# Fitting a Nanobody to an ArsR-Family Regulator

A surface that mixes oily side chains with charged ones poses a chemical problem: a binder must cover the former without leaving the latter cut off from both water and polar partners. This site, on an ArsR-family transcriptional regulator from Actinomycetes, is such a surface.

Target sequence: MVEARFDAVIHAPLRLRICGLLRPVDGLDFALLRDSLEVSDATLSKHVKTLTAAGYVTSRKAASTERSDGRRIMWLSLTGPGRLAFDGHVRALREIVGTGS

Starting nanobody: QVQLQESGGGLVQAGGSLRLSCAASGNDVRILNMGWYRQAPGKERELVAGITIFGSTKYADSVKGRFTISRDNAKNTVYLQMNSLKPEDTAVYYCAVEAARRLSSSGRYTYWGQGTQVTVSS

Backbone model:
């Protein structure tokens, strides 16, 4: 059980969605995340940098055989601390809205 | 792998309505974005409508105001309500989904349904 802990870095609307999309999977490519959030490359990159600086997200470049243009993909994942911070933030939100335990 | 089950196509008179459905299922995947494409004989496949996991929609200009895309995230099902149908809407309609694997770091996957025929008679 994670302790409830409101996290202002995660609470920004876009960063909350970024963490929510990353939480149940080992990672997502940057383009899929961008398309799902409907934001520009520059906007997504800015928020990913903020999460990375907080120690919550990590990235790596990888080759993808699915791309016909041979471009490398940027693969994004929550770190261990990122998963814990997100879970604590979700619990804090539940307590704020009166559904927490 | 993702399995797609499409339904709701058929023959309808101009001005009529049809509702397409596509249920997505699969092991070890998260369904993110869903949509409908169509292909008429002799033409390239084109996007009709798309919807993100957060509910944001987009439409081809030719169907705006007549077609409505929606989804039920609990059922991983996407719907296309097609109203005021015209003969030029006649095509094979394909469900498409983008998914991420829950247990793998490989990239995204796009999956396509088998297609369902929509025929609009004048």
């Amino acid at each position: 059980m994670v302790e409830a802990r409101f996290d202002a870095v995660i609470h920004a609307p876009l960063r909350l969605r970024i963490c929510g999309l990353l939480r149940p999977v080992d990672g997502l490519d940057f383009a899929l995340l961008r398309d799902s959030l409907e934001v520009s490359d520059a906007t997504l990159s800015k928020h990913v940098k903020t999460l990375t600086a907080a120690g919550y997200v990590t990235s790596r470049k990888a080759a993808s055989t699915e791309r016909s243009d041979g471009r490398r993909i940027m693969w994004l994942s929550l770190t261990g601390p990122g998963r814990l911070a997100f879970d604590g933030h979700v619990r804090a939100l539940r307590e704020i809205v009166g559904t927490g335990s | 792998q993702v399995q797609l089950q499409e339904s709701g196509g058929g023959l309808v008179q101009a001005g009529g309505s049809l509702r397409l459905s596509c249920a997505a299922s699969g092991n070890d995947v998260r369904i993110l974005n869903m949509g409908w494409y169509r292909q008429a004989p002799g033409k390239e496949r084109e996007l009709v409508a798309g919807i993100t996991i957060f509910g944001s929609t987009k439409y081809a200009d030719s169907v705006k105001g007549r077609f409505t895309i929606s989804r039920d995230n609990a059922k991983n099902t996407v719907y296309l309500q097609m109203n005021s149908l015209k003969p030029e809407d006649t095509a094979v309609y394909y469900c498409a989904v983008e998914a991420a694997r829950r247990l793998s770091s490989s990239g995204r996957y796009t999956y396509w349904g088998q297609g369902t025929q929509v025929t609009v008679s004048s």

Numbering is sequential along each chain, not by an antibody scheme. All structures and binding effects here come from computation rather than measurement.

Initially, the nanobody's CDR1 and CDR2 loops meet the target's helical Leu21, Leu32 and Ser36 and nearby loops, while CDR3 reaches its Leu32 and Asp35. Each candidate carries two substitutions in the running best, which begins as the starting nanobody.

## Candidate 1

Mutating isoleucine 53 to leucine and serine 104 to threonine diminishes predicted binding. Ile53 in CDR2 rests on the target's Leu21, while Ser104 in CDR3 only grazes its Trp75. Both substitutions are conservative, yet the candidate has no reliable pose, so contacts cannot explain the loss.

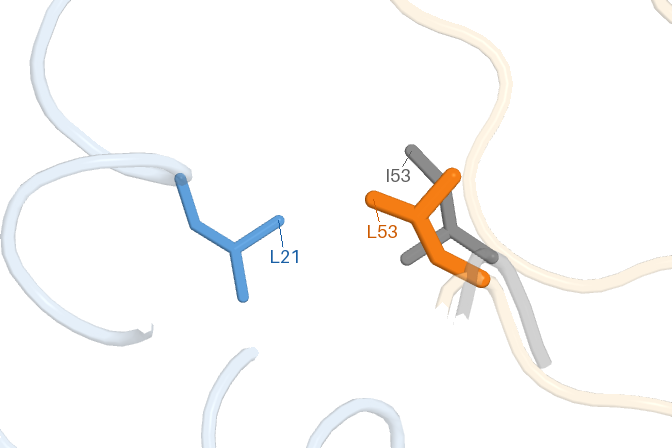
Isoleucine 53 to leucine beside target Leu21, with the old side chain gray, the new one orange and target residues blue. These views use one predicted model apiece and draw its polar contacts as dashes; a bond that most other predictions lack is treated as absent in the text.

## Candidate 2

With threonine 52 to asparagine and leucine 103 to phenylalanine, the binder is predicted to grip the target worse. Thr52 lies against the target's Glu38, and Leu103 skims its Asp26. Asparagine removes threonine's branching and phenylalanine adds bulk, but no dependable arrangement emerges to show which matters.

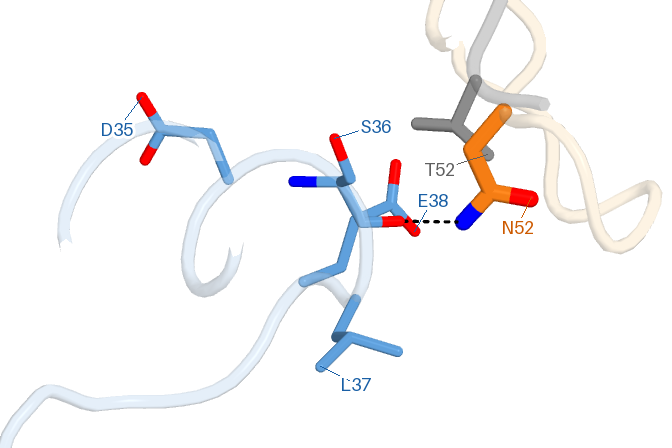
Threonine 52 to asparagine near target Asp35, Ser36, Leu37 and Glu38.

## Candidate 3

If serine 56 to lysine and glutamate 98 to glycine go ahead, the running best is expected to remain the better binder. Ser56 in CDR2 hydrogen-bonds to the target's Glu38, and Glu98 in CDR3 touches its Leu32. Lysine could in principle pair with Glu38, but glycine removes a packing side chain, and the pose becomes uncertain.

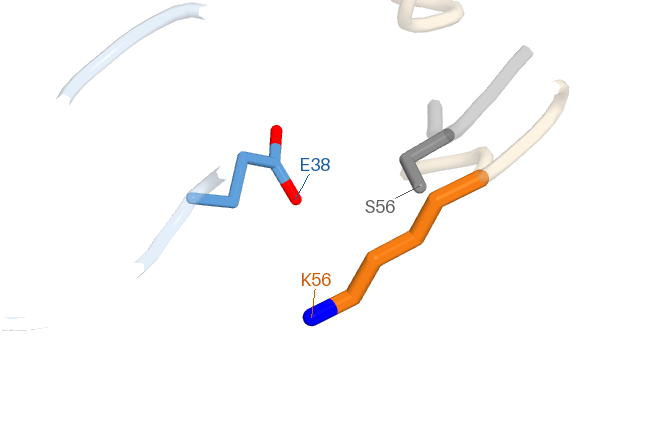
Serine 56 to lysine beside target Glu38.

## Candidate 4

Taken together, asparagine 33 to phenylalanine and serine 106 to tryptophan appear to disfavor binding strongly in the model. Asn33 in CDR1 hydrogen-bonds to the target's Ser36, which phenylalanine's ring cannot do. Ser106 in CDR3 just reaches the target's Trp75, where a large ring might cause crowding. Without a credible pose, both explanations remain conjecture.

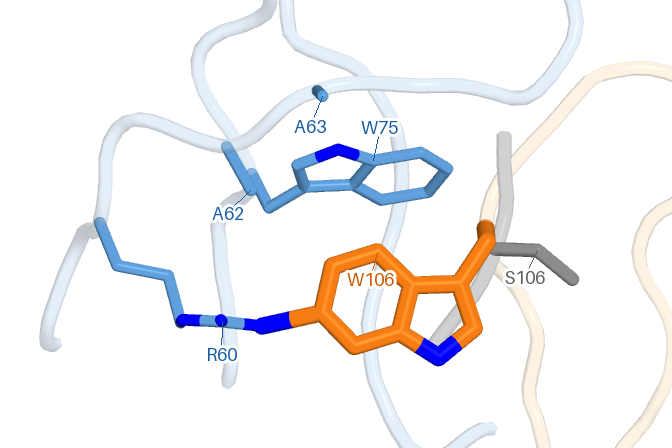
Serine 106 to tryptophan near target Arg60, Ala62, Ala63 and Trp75.

## Candidate 5

Given leucine 32 to methionine and serine 56 to alanine, the binder is predicted to bind about as before. Met32 keeps the contact with the target's Leu32 and extends to its Leu21. Ala56 touches the target's Glu38 without serine's hydrogen bond, suggesting that this bond is dispensable or offset. The starting nanobody remains the running best.

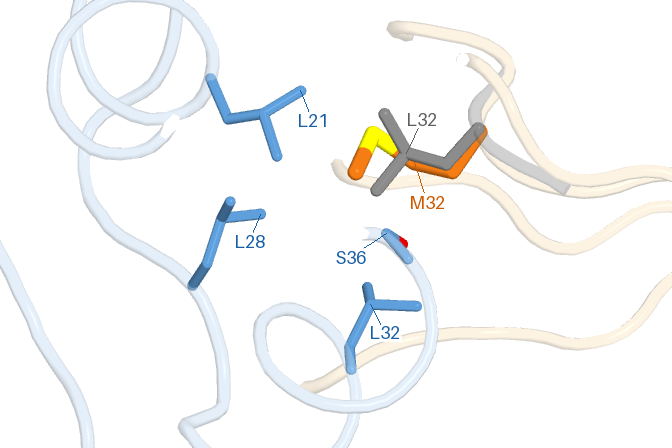
Leucine 32 to methionine among target Leu21, Leu28, Leu32 and Ser36.

## Candidate 6

Mutating arginine 101 to aspartate and arginine 108 to threonine, both in CDR3, lowers predicted binding. Position 101 has no stable contact in either form. Arg108 forms a salt bridge with the target's Asp35 and lies against its Ala31 and Leu32, although close to its positive Arg34. Thr108 keeps only Leu32. The pair also makes the binder more negative near an acidic surface, which may contribute.

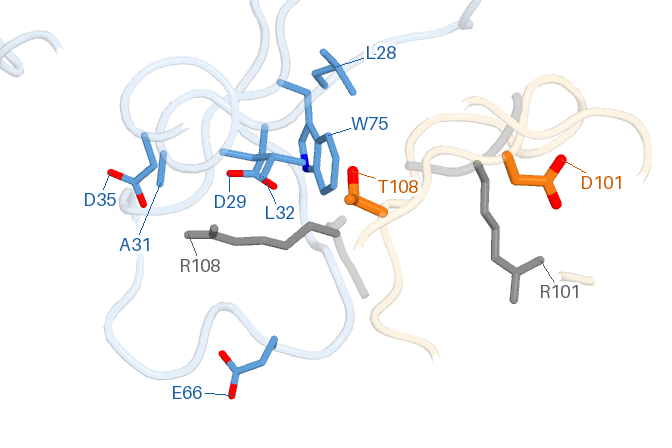
Arginine 108 to threonine and arginine 101 to aspartate, with target Asp29, Ala31, Leu32, Asp35 and Glu66.

## Candidate 7

With leucine 103 to glutamine and arginine 108 to lysine, the binder is predicted to grip the target better. Gln103, like leucine, only brushes the target's Asp26, but neighboring Arg102 gains a backbone-to-backbone hydrogen bond with that residue. Lys108 retains the target's Leu32 while losing both the Asp35 salt bridge and the unfavorable approach to Arg34. The bridge therefore seems unnecessary. This candidate becomes the running best.

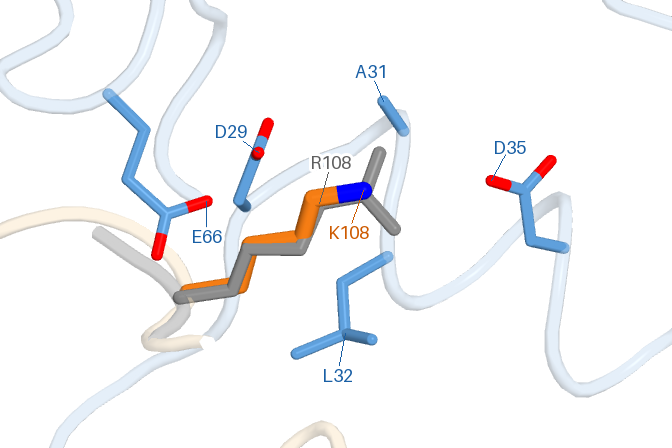
Arginine 108 to lysine near target Asp29, Ala31, Leu32, Asp35 and Glu66.

## Candidate 8

If arginine 30 to tyrosine and leucine 32 to alanine are made in CDR1, the running best is expected to stay ahead. Arg30 hydrogen-bonds to the backbone of the target's Gly20 and Leu21. Tyr30 loses those bonds, though it covers the target's Leu21, Pro24 and Val25. Ala32 still touches the target's Leu32, but offers less nonpolar surface, a plausible source of the loss.

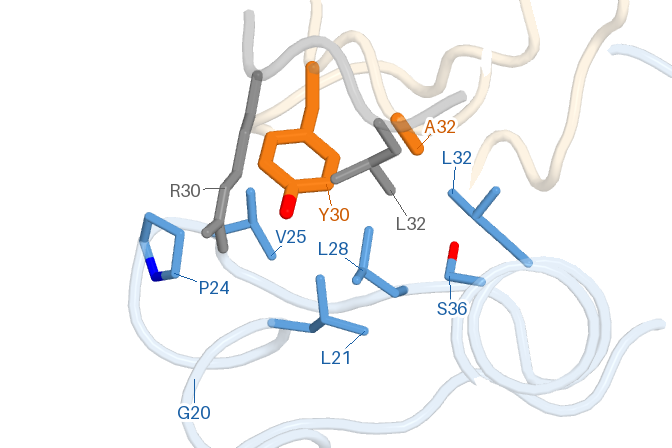
Arginine 30 to tyrosine and leucine 32 to alanine, with target Gly20, Leu21, Pro24, Val25 and Leu32.

## Candidate 9

As a pair, alanine 100 to glutamate and serine 106 to arginine appear to disfavor modelled binding sharply. Ala100 in CDR3 sits at the edge of the target's Val25, Leu28 and Leu32, an oily setting that probably suits a carboxylate poorly. Arginine again enlarges position 106 near the target's Trp75. No trustworthy pose is available to test either idea.

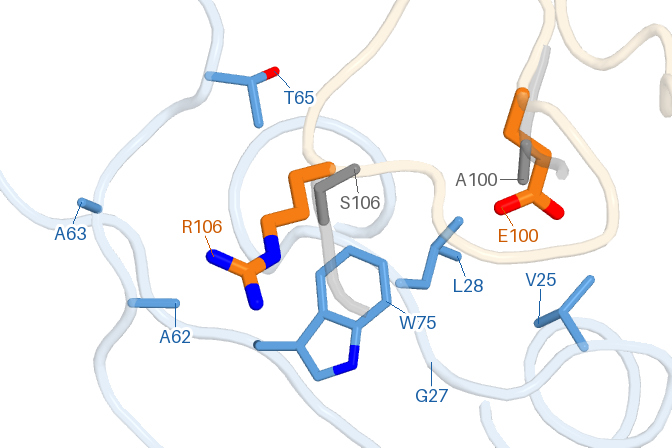
Serine 106 to arginine and alanine 100 to glutamate, with target Val25, Leu28, Ala62 and Trp75.

## Candidate 10

Carrying serine 56 to glycine and serine 105 to methionine, the binder is predicted to bind more readily. Gly56 gives up the hydrogen bond to the target's Glu38. Where Ser105 in CDR3 scarcely meets the target's Trp75, Met105 lies against both that ring and the target's Arg60. The binder's Tyr109 also gains contact with the target's Asp29 and Leu32. Added nonpolar coverage is a likely benefit, and both substitutions enter the running best.

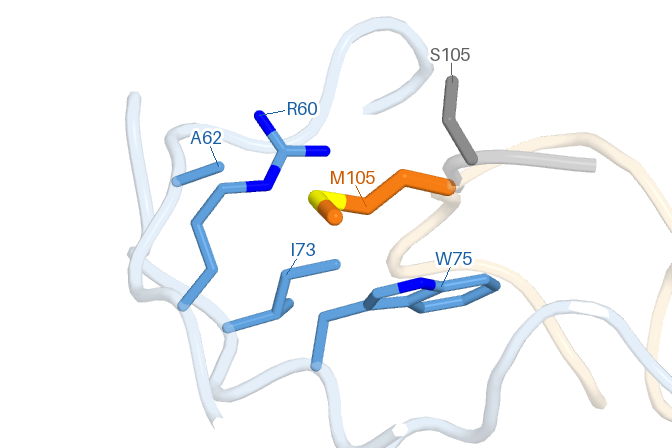
Serine 105 to methionine beside target Arg60, Ala62, Ile73 and Trp75.

## Candidate 11

Mutating glycine 56 to arginine and serine 106 to proline greatly diminishes predicted binding. Arg56 forms a salt bridge with the target's Glu38 but approaches its like-charged Arg17. Ser106, which in the running best hydrogen-bonds to the target's Glu66, gives way to a proline against its Ala62, Ile73 and Trp75. Met105 meanwhile loses Trp75, suggesting that the rigid ring disturbs the loop.

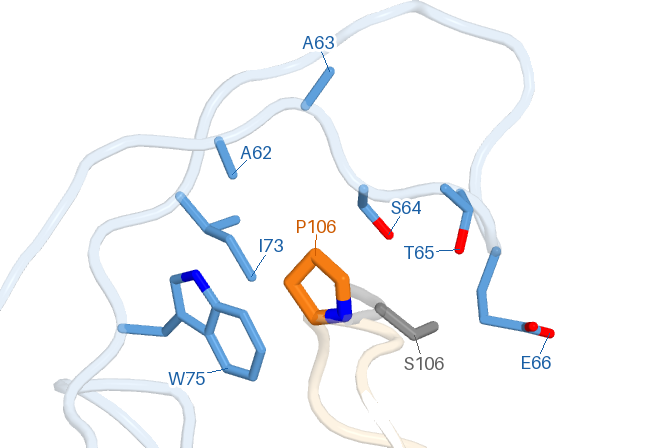
Serine 106 to proline near target Ala62, Glu66, Ile73 and Trp75.

## Candidate 12

With phenylalanine 54 to aspartate and arginine 102 to glutamine, the binder is predicted to grip far worse. Phe54 in CDR2 covers the target's Arg17, Leu21 and Leu37, a largely nonpolar surface that a small carboxylate would fit poorly. Arg102 touches the target's Val25 and bonds to its Asp26 through the backbone, which glutamine could also do. Suspicion thus falls on position 54, although the candidate has no reliable pose.

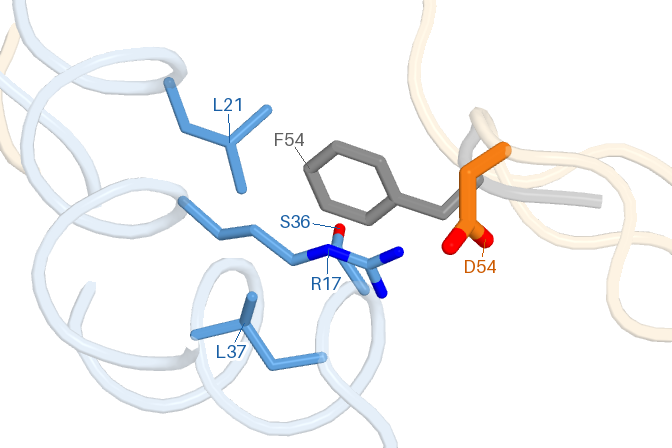
Phenylalanine 54 to aspartate, laid onto the earlier design's pose, with target Arg17, Leu21, Ser36 and Leu37.

## Candidate 13

If arginine 30 to methionine and glutamate 98 to leucine go ahead, the running best is expected to be outperformed. Met30 trades arginine's backbone hydrogen bonds for contact with the target's Val25. Glu98 sits near the target's like-charged Asp35, whereas neutral Leu98 lies against both Asp35 and the target's Leu32. Relief of repulsion is a plausible gain.

Elsewhere, the binder's Tyr109 now hydrogen-bonds to Asp35, its Lys58 pairs with the target's Glu38, and its Asn33 switches to the backbone of the target's Ser36. This candidate becomes the running best.

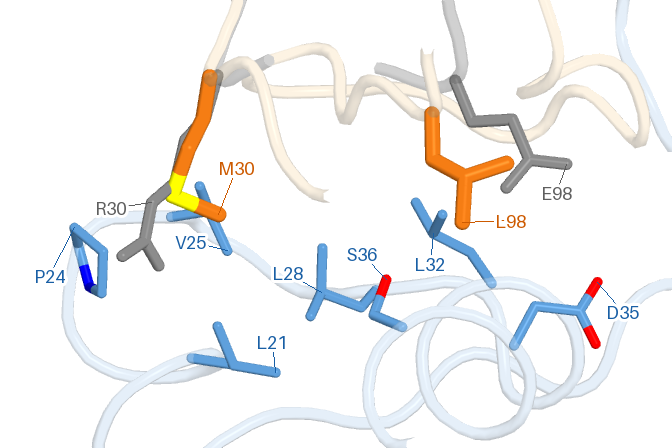
Arginine 30 to methionine and glutamate 98 to leucine, with target Leu21, Val25, Leu32 and Asp35.

## Candidate 14

Taken together, arginine 102 to lysine and lysine 108 to arginine appear binding-neutral in the model. Arg102 by now only skims the target's Asp26, while Lys102 bonds to its backbone and touches the target's Val25. Arg108 meets the target's Glu66 more closely than lysine does. Both substitutions conserve charge, and the extra contacts bring no clear advantage, so neither is kept.

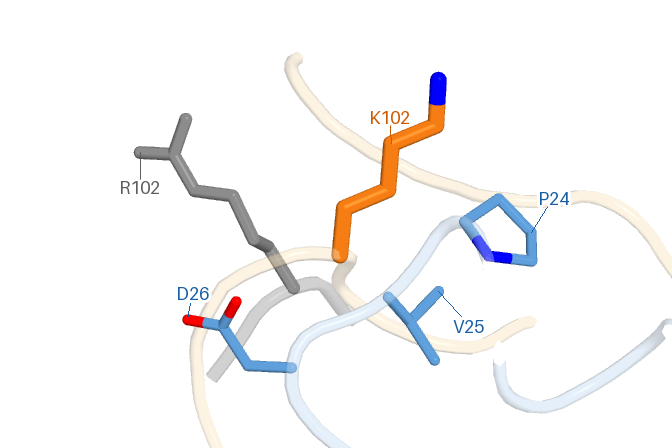
Arginine 102 to lysine beside target Pro24, Val25 and Asp26.

## Candidate 15

Given methionine 30 to isoleucine and leucine 98 to glutamine, the binder is predicted to bind much as before. Ile30 touches the target's Pro24 as well as Val25. Gln98 keeps the target's Leu32 but leaves its Asp35, and the binder's Lys58 loses its salt bridge. Position 98 apparently tolerates an uncharged polar side chain of similar size. The running best stands.

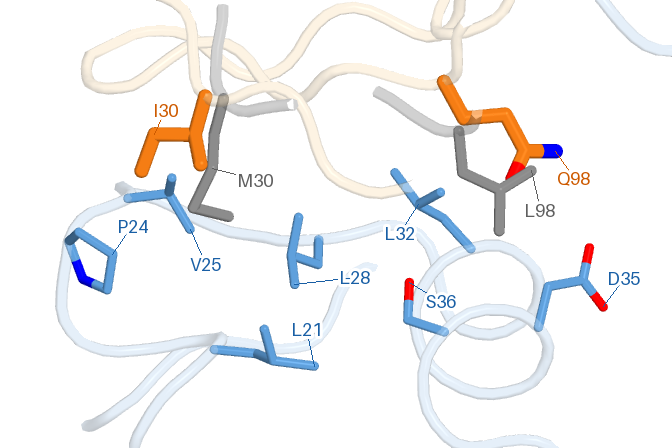
Methionine 30 to isoleucine and leucine 98 to glutamine, with target Pro24, Val25, Leu32 and Asp35.

## Candidate 16

Mutating phenylalanine 54 to arginine and glycine 107 to histidine sharply reduces predicted binding. Arg54 hydrogen-bonds to the backbone of the target's Leu37, but loses its Leu21 and brings positive charge beside its Arg17. Where Gly107 in CDR3 makes only glancing contacts, histidine meets the target's Ala62, Ile73 and Trp75 and hydrogen-bonds to its Arg60 and Ala63 backbone. The pose shifts and Ile53 also leaves Leu21, losses that probably outweigh the new contacts.

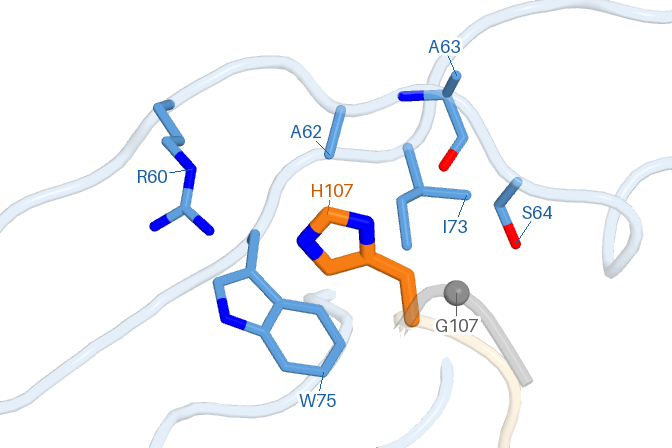
Glycine 107 to histidine, with the old binder laid onto the new pose, near target Arg60, Ala62, Ala63, Ile73 and Trp75.

## Candidate 17

With leucine 98 to tyrosine and serine 104 to proline, the binder is predicted to grip far worse. Tyr98 retains the target's Leu32 but not its Asp35, and Pro104 loses serine's faint contact with the target's Trp75. The pose moves, breaking the binder's Lys58 salt bridge and Asn33 bond to the target's Ser36 backbone. Either aromatic bulk or a stiffened loop could be responsible.

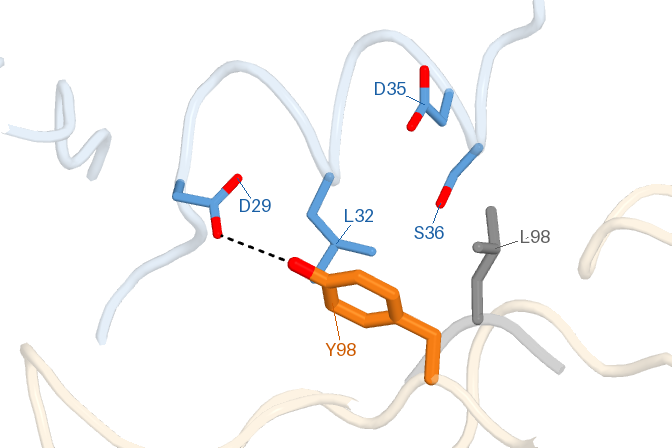
Leucine 98 to tyrosine near target Asp29, Leu32, Asp35 and Ser36.

## What the Target Asks of a Binder

The best design overall is candidate 13, with a confidently modelled interface and far better predicted binding than the start. It carries Met30, Gly56, Leu98, Gln103, Met105 and Lys108.

Final sequence: QVQLQESGGGLVQAGGSLRLSCAASGNDVMILNMGWYRQAPGKERELVAGITIFGGTKYADSVKGRFTISRDNAKNTVYLQMNSLKPEDTAVYYCAVLAARRQSMSGKYTYWGQGTQVTVSS

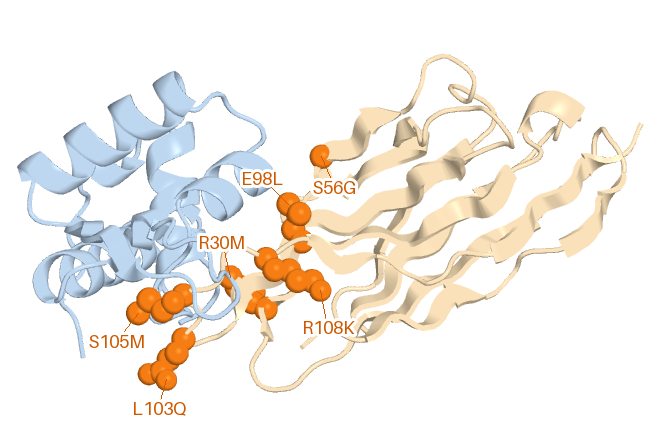
The final complex, with the target pale blue, the binder pale orange and side chains that differ from the start as orange spheres.

Because substitutions come in pairs, preferences at single positions are inferences. The predictions favor nonpolar coverage of the target's helices: binder Ile53 and Phe54 over Leu21, and binder Leu32, Leu98 and Tyr109 around the target's Leu32. Position 98 seems best served by an uncharged, medium-sized side chain beside the target's Asp35. At the edges, methionine or isoleucine at 30 suits the target's Val25, and Met105 suits its Ala62 and Trp75.

The favored polar contacts join binder Asn33 to the target's Ser36, Tyr109 to its Asp35 and Lys58 to its Glu38, with Thr52 alongside. Gln103 rests against the target's Asp26.

The predictions also favor a small residue at 56, lysine or arginine at 108, and keeping Ser104, Ser106 and Gly107. They argue against charge at 54 or 100, long basic side chains at 56, and proline or added bulk at those small CDR3 positions.